Engineer: A loop tyrosine of the target, NGG1p interacting factor NIF3 from Acidobacteriota, lies against the third helix of our 73-residue minibinder.

The target sequence is: MSTLTAGDVVARIKTNLGFPWRTTTYRDTFKFGGPDTVVKGIATTMFCSYDMIRRAVEQGCNMIIPHEDTYWNDPDKTDMVGGDSTYKLKTDFMRQHDIVVFRMHDHMHAQKPDFVYVGAARALGLESKYETAPQSHHFTLPETTLGELAAGFQKKLGDRALRIVGDPKAKVSRVQLGVGYATPTINSPDVDVIVSGEQQESDGFLDSPAYVLDATTLGIPKGWIMLGHNISEEQGMLEMAQWIKSFIPEVPVQIVRSEEPFWTPK

The starting binder is: GDEEARKLIKQMRKIIEELKNPKLSRDERRYLLRKLMYLIRIFFNYRSMAKDEDIFWAQVKIEQAYWEHYGKL

Folding the sequences together gives this model.
Amino acid sequence: MSTLTAGDVVARIKTNLGFPWRTTTYRDTFKFGGPDTVVKGIATTMFCSYDMIRRAVEQGCNMIIPHEDTYWNDPDKTDMVGGDSTYKLKTDFMRQHDIVVFRMHDHMHAQKPDFVYVGAARALGLESKYETAPQSHHFTLPETTLGELAAGFQKKLGDRALRIVGDPKAKVSRVQLGVGYATPTINSPDVDVIVSGEQQESDGFLDSPAYVLDATTLGIPKGWIMLGHNISEEQGMLEMAQWIKSFIPEVPVQIVRSEEPFWTPK
Amino acid sequence: GDEEARKLIKQMRKIIEELKNPKLSRDERRYLLRKLMYLIRIFFNYRSMAKDEDIFWAQVKIEQAYWEHYGKL
Repeated sequence: MSTLTAGDVVARIKTNLGFPWRTTTYRDTFKFGGPDTVVKGIATTMFCSYDMIRRAVEQGCNMIIPHEDTYWNDPDKTDMVGGDSTYKLKTDFMRQHDIVVFRMHDHMHAQKPDFVYVGAARALGLESKYETAPQSHHFTLPETTLGELAAGFQKKLGDRALRIVGDPKAKVSRVQLGVGYATPTINSPDVDVIVSGEQQESDGFLDSPAYVLDATTLGIPKGWIMLGHNISEEQGMLEMAQWIKSFIPEVPVQIVRSEEPFWTPK
Repeated sequence: GDEEARKLIKQMRKIIEELKNPKLSRDERRYLLRKLMYLIRIFFNYRSMAKDEDIFWAQVKIEQAYWEHYGKL
């Protein structure tokens, strides 16, 4: 018990889940380094970006537990990036600093409650007293406008790239919360506002912003607030860091934010 | 709840069976993959509500199958 390894950290995560670990996950594996790496500090994050890793190193962390991919695709395949200068420089830096990366995605979402939704709801001020059923992620709020709701979310998150479809003056109350890839059922008659992390702008079925535009033009009150994939789930990484800290006392455990990659000109 | 999630799993599995047809054109395969991803994204709203954890892990296997078939394009 004198030295904490990445394998020891992962083992404690597994024993603290409250359910059996599934080895068939293609996501929740080491993405760089291995289980024998000695851990000096643990950083949770959304995307395992170069700048985030650099800031984690500056803060004394060499174990990164990202929610999302390291190599710019969900399976973390490297066959398409093997000659890329960004890939080489990023992995050279990780090697130089004895970085170990273990992705925590599937088993985190399998927890009850899911940290990502808990964190998102908390960050957005979506209190459980407004939830229409436990863990439904549907909320009935005091009536407001789409514009006021979106501005409130932007302020709470500091979201520099928030995007909205719908009439800002539309009266809204019933909200469905999605994060990351999640797409609420856009055409549900029981929801005034859908919230998502990211959205496809074309080649979808009923998950198109153009659907909301047409509904609005036809006088059907519907709004869509697109938070950004990273920022929509990022607060869940604070929840995960606090959870890991509760059973890993030997080293610092903290969030190191990967931050929203998008910006818009003034 | 769990019943809506199981219906989605059944629909997605049906699409995965269709994707096994070696005679699919590239466009037909793209269409099925788009439909599958749409249903996957809808399902994400149910995974935190599902009480039966086998529903959640069925989804993970479906996502893995999506990527396997996507890589064949």

What else is at the site?

Analyst: Besides that Tyr26, the binder's helix 3 meets target Arg22, Arg27 and the helix bearing Asp106, His109 and Ala110. Helix 2 lies along the target loops carrying Tyr181 and Phe205. Every structure and binding change here comes from computer prediction, with nothing measured in a lab.

Engineer: Take binder phenylalanine 56 to histidine, in helix 3. The phenyl ring rests against target Asp106, His109 and Ala110.

Analyst: The mutant is predicted to bind better and becomes the current lead. Histidine still touches His109 and Ala110 and adds a hydrogen bond to the Asp106 backbone. A compact, polar ring probably suits this partly polar surface.

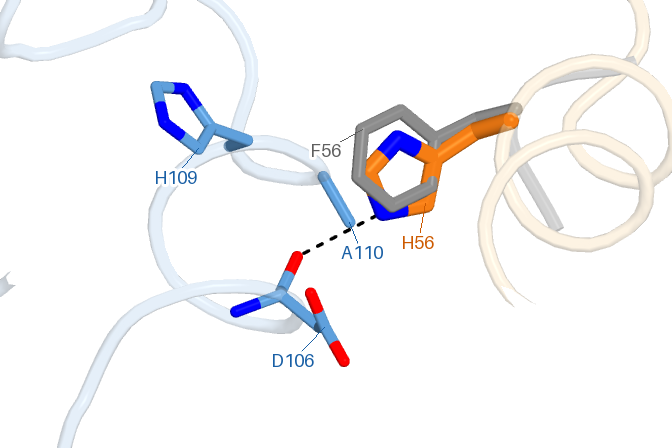
Phenylalanine 56 to histidine beside Asp106, His109 and Ala110, with the old side chain gray, the new one orange and target residues blue. Dashes in these pictures mark polar contacts in a single prediction; only those that persist from model to model count as bonds in the text.

Engineer: What about isoleucine 40 to arginine? The isoleucine only grazes target Tyr181.

Analyst: That is predicted to be severely damaging. No reliable binding arrangement emerges, and so slight an original contact doesn't explain why.

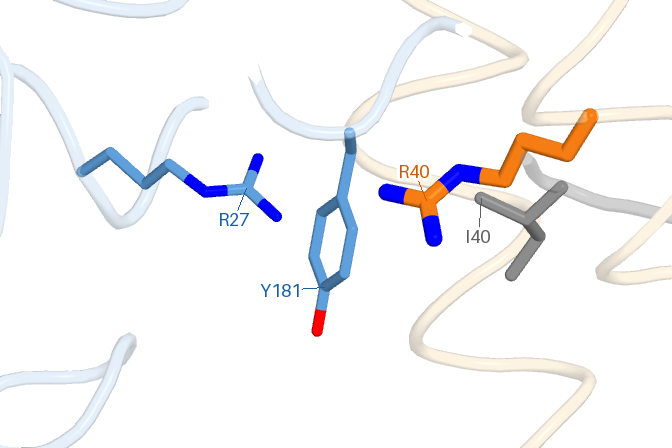
Isoleucine 40 to arginine, with target Arg27 and Tyr181.

Engineer: Arginine 41 to leucine, with glutamate 53 to serine? The arginine lies on target Tyr181 and makes a backbone hydrogen bond with Thr183, while the glutamate pairs with target Arg22.

Analyst: This mutant comes out behind in the prediction. Leucine keeps the Tyr181 contact without the hydrogen bond, and serine hardly reaches Arg22. Giving up polar links with nothing in return may be the cost.

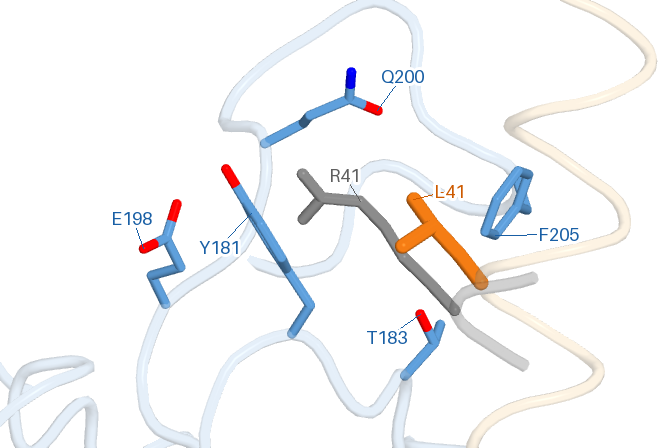
Arginine 41 to leucine near target Tyr181 and Thr183.

Engineer: Suppose we combine alanine 50 to leucine and glutamate 53 to leucine. The alanine, in a binder loop, hydrogen-bonds through its backbone to target Lys112, and the glutamate has that salt bridge.

Analyst: Together they are predicted to be beneficial, and both enter the current lead. The backbone bond stays, and the binder's Leu53 settles against target Phe19 and Ala110. That hydrophobic contact plausibly outweighs the lost salt bridge, though either substitution could contribute.

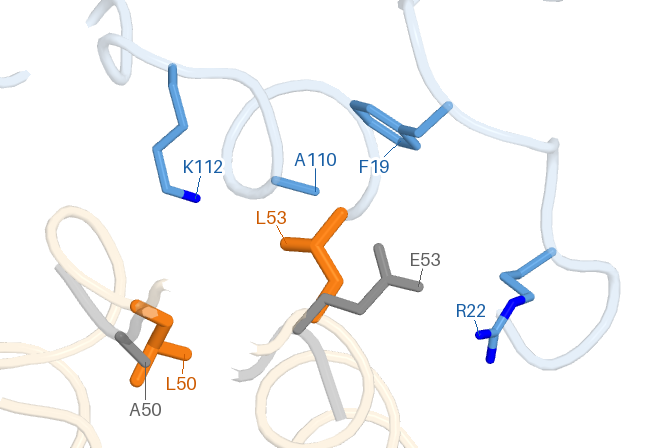
Alanine 50 and glutamate 53 to leucine, with target Phe19, Arg22, Ala110 and Lys112.

Engineer: How about lysine 35 to arginine and asparagine 45 to histidine? The lysine leans on target Phe205, and the asparagine hydrogen-bonds to the target's Thr183 backbone.

Analyst: The pair is predicted to be neutral, so the current lead stands. Both interactions survive. Histidine adds contact with target Ala182 through Pro184, but the binder's Ile42 leaves Thr183, perhaps offsetting that.

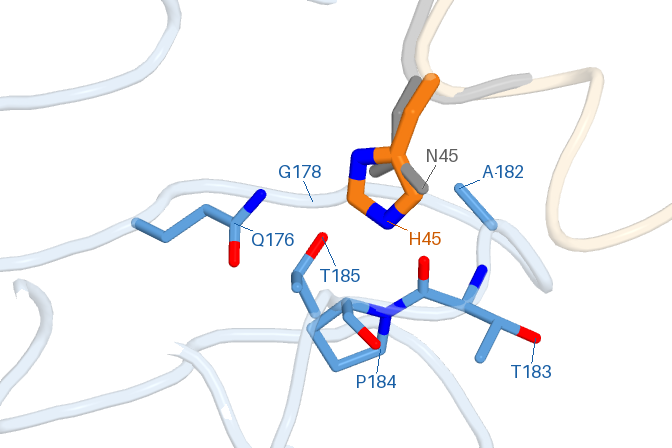
Asparagine 45 to histidine beside target Ala182, Thr183 and Pro184.

Engineer: Consider leucine 50 to tyrosine and glutamate 63 to lysine. The leucine's backbone bonds to target Lys112, and the glutamate forms a salt bridge with target Arg27.

Analyst: This is expected to be a weaker binder. Tyrosine retains the backbone bond. Lysine reaches target Asp74 and Tyr181 but puts a positive charge next to Arg27, and trading attraction for repulsion is a likely cause.

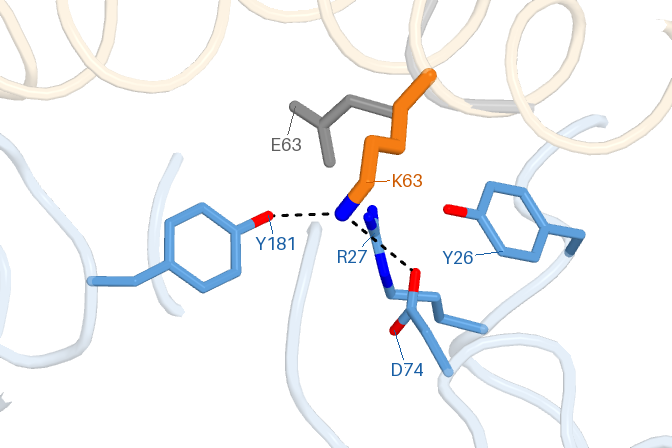
Glutamate 63 to lysine among target Arg27, Asp74 and Tyr181.

Engineer: And glutamate 63 to tryptophan with glutamine 64 to tyrosine? They start out paired with target Arg27 and resting on target Tyr26, respectively.

Analyst: The mutant falls far behind in the prediction. Tryptophan touches target Arg27, Asp74 and Tyr181, hydrogen-bonding to Asp74, and tyrosine stays on Tyr26. But the salt bridge goes, as does the bond from the binder's Asn45 to target Thr183. Added bulk apparently doesn't compensate.

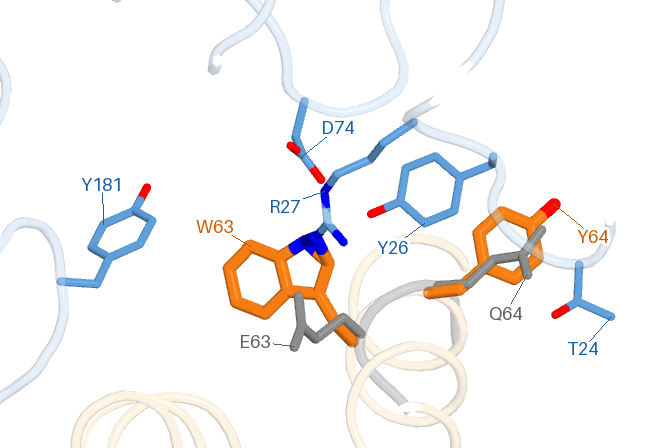
Glutamate 63 to tryptophan and glutamine 64 to tyrosine, with target Tyr26, Arg27, Asp74 and Tyr181.

Engineer: What happens with leucine 53 to asparagine and valine 60 to arginine? The leucine contacts target Phe19 and Ala110, the valine target Tyr26 and Asp106.

Analyst: They are predicted to be strongly deleterious. Asparagine hydrogen-bonds to the Ala110 backbone, and arginine pairs with Asp106 but sits near the positive target Arg27. That repulsion and the lost hydrophobic packing at both positions could each matter.

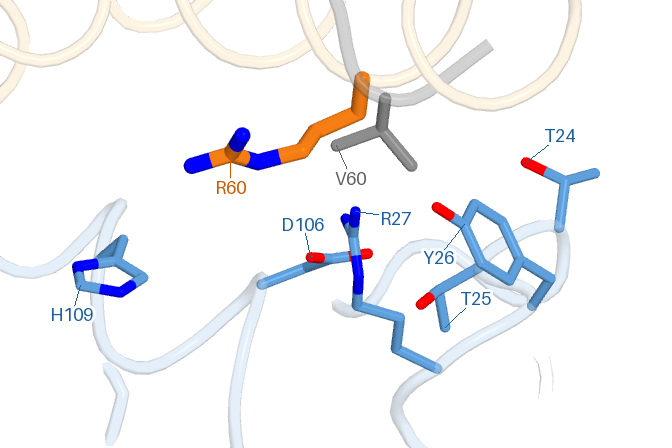
Valine 60 to arginine near target Tyr26, Arg27 and Asp106.

Engineer: Take lysine 35 to arginine alongside aspartate 54 to tyrosine. The lysine touches target Phe205, and the aspartate is salt-bridged to target Arg22.

Analyst: This mutant is predicted to bind far worse, with no dependable placement on the target. Arginine 35 appears in the earlier neutral pair, so suspicion falls on removing the aspartate, the binder's remaining acidic partner for Arg22.

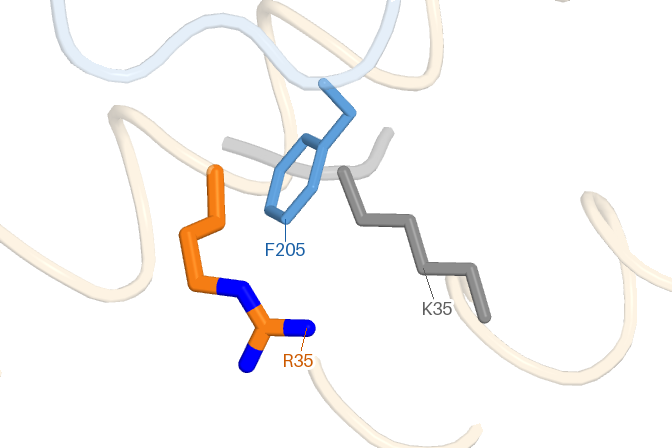
Lysine 35 to arginine, with target Phe205.

Engineer: Valine 60 to alanine, alone? The valine sits against target Tyr26 and Asp106.

Analyst: We get what is expected to be a weaker binder. Alanine scarcely reaches either residue, suggesting that valine's branched side chain fills useful space.

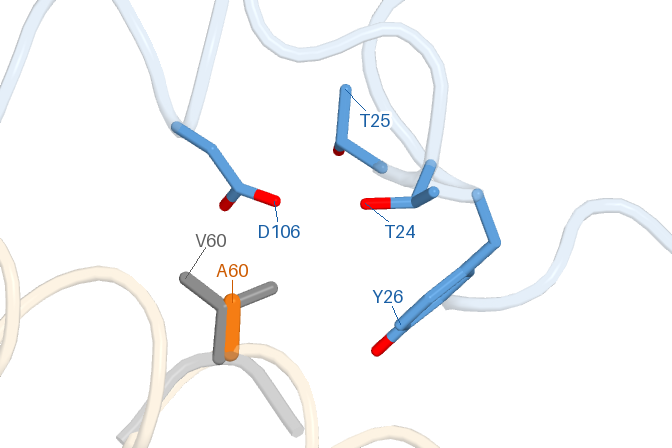
Valine 60 to alanine beside target Tyr26 and Asp106.

Engineer: Arginine 47 to lysine, plus leucine 50 to phenylalanine? The arginine lies against target His109 and hydrogen-bonds to it, and the leucine has its backbone bond to target Lys112.

Analyst: The combination is predicted to be damaging. Lysine still touches His109 but loses the hydrogen bond, so charge alone may not replace arginine's guanidinium group. Phenylalanine keeps the backbone bond, yet both mutants with a ring at 50 trail, so it could share the blame.

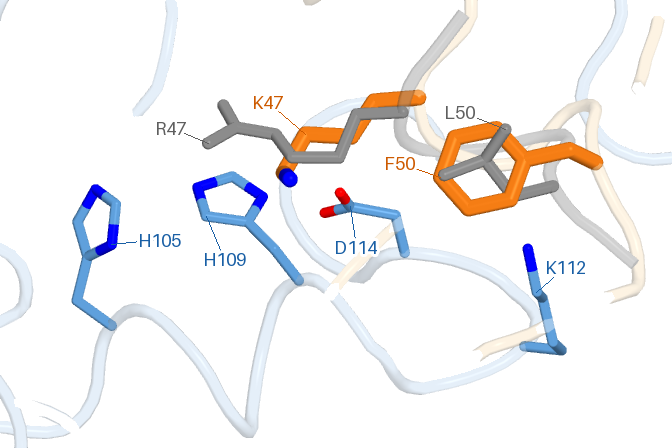
Arginine 47 to lysine and leucine 50 to phenylalanine, with target His109 and Lys112.

Engineer: What of aspartate 54 to phenylalanine and glutamine 64 to arginine? The aspartate pairs with target Arg22, and the glutamine lies on target Tyr26.

Analyst: Binding is predicted to be much worse, and the complex is too uncertain to read. Losing the Arg22 salt bridge is again plausible, but both mutants altered at 64 also fare badly, so the causes can't be separated.

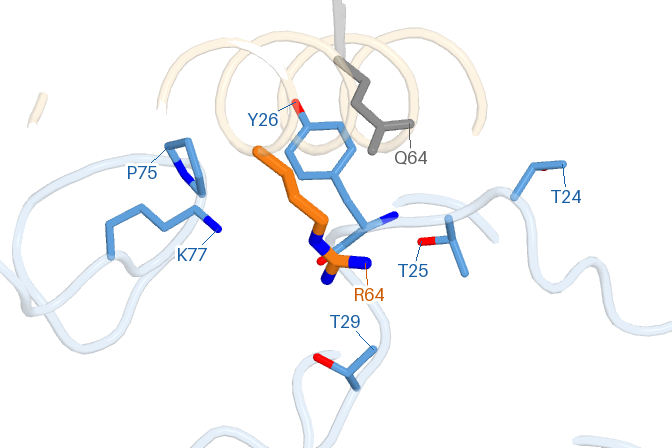
Glutamine 64 to arginine, laid onto the earlier design's pose, near target Thr24, Thr25 and Tyr26.

Engineer: How do arginine 41 to tyrosine and asparagine 45 to threonine fare? In the current lead, the arginine touches target Tyr181 and Thr183 and hydrogen-bonds to them, Glu198 and Gln199. The asparagine bonds to the Thr183 backbone.

Analyst: They are predicted to be tolerated, with no gain, and aren't kept. Tyrosine rests on Tyr181, and threonine on target Ala182 and Thr183. The hydrogen bonds disappear, so packing can apparently stand in for them here.

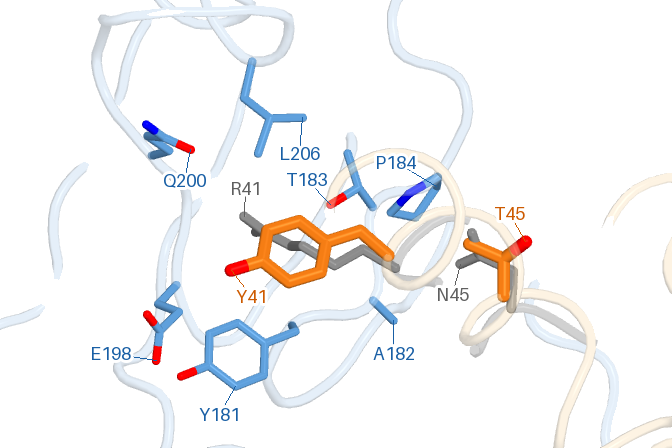
Arginine 41 to tyrosine and asparagine 45 to threonine along target Tyr181, Ala182 and Thr183.

Engineer: Methionine 49 to serine, with histidine 56 to tyrosine? The methionine touches target Gln135 and His137. The histidine contacts target His109 and Ala110 and bonds to the Asp106 backbone.

Analyst: This one comes out behind in the prediction. Tyrosine preserves those interactions, but serine loses His137, and the binder's Arg47 loses its hydrogen bond to His109. The larger ring or the shorter side chain at 49 might be responsible.

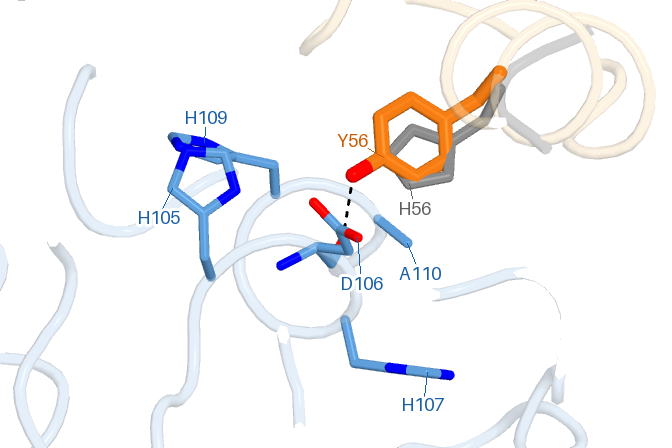
Histidine 56 to tyrosine beside target Asp106, His109 and Ala110.

Engineer: And isoleucine 42 to arginine with phenylalanine 44 to leucine? The isoleucine touches target Thr183, the phenylalanine target Tyr181 and Ala182.

Analyst: The mutant is expected to be a stronger binder and becomes the current lead. Both positions keep their contacts, and arginine extends to a hydrogen bond with target Thr185. That added reach may help, though leucine's contribution isn't isolated.

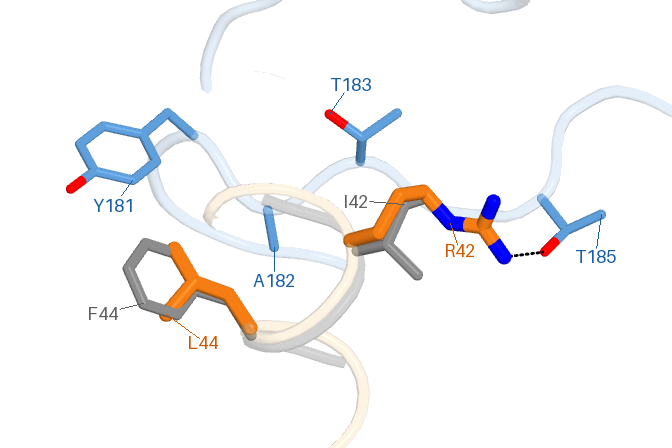
Isoleucine 42 to arginine and phenylalanine 44 to leucine, with target Tyr181, Ala182, Thr183 and Thr185.

Engineer: Which design is best overall?

Analyst: That one, which carries Arg42, Leu44, Leu50, Leu53 and His56. It is predicted to bind far better than the start, with a confidently modelled interface.

Its sequence is: GDEEARKLIKQMRKIIEELKNPKLSRDERRYLLRKLMYLIRRFLNYRSMLKDLDIHWAQVKIEQAYWEHYGKL

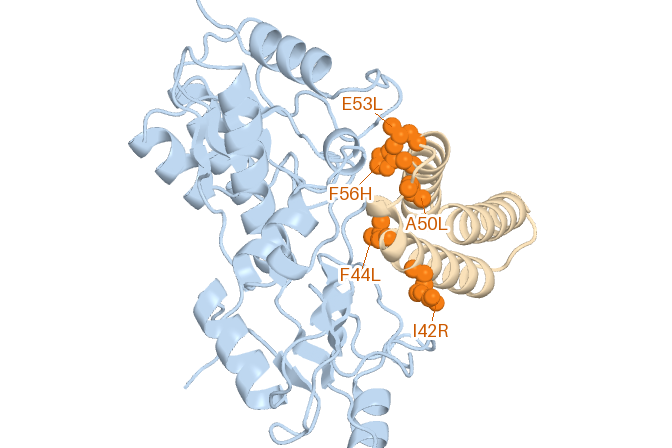
The final complex, with the target pale blue, the binder pale orange and side chains that differ from the start as orange spheres.

Engineer: So what does this target want from a binder?

Analyst: On helix 3, the predictions favor histidine at 56 by the target's Asp106 backbone, leucine at 53 against Phe19 and Ala110, and valine at 60 against Tyr26. They favor acids at 54 and 63, facing target Arg22 and Arg27. On helix 2, they favor arginine at 47 for target His109, and arginine at 42 with leucine at 44 along the Tyr181 loop, while 41 and 45 allow some variety. The binder's Tyr31, Tyr38, Trp57 and Trp67 also line the interface but are never varied.

The predictions argue against arginine at 40, alanine at 60 and positive charge near target Arg27. From paired substitutions only, they also discourage small polar residues at 53, rings at 50, 54 or 63, and larger replacements for the binder's Gln64.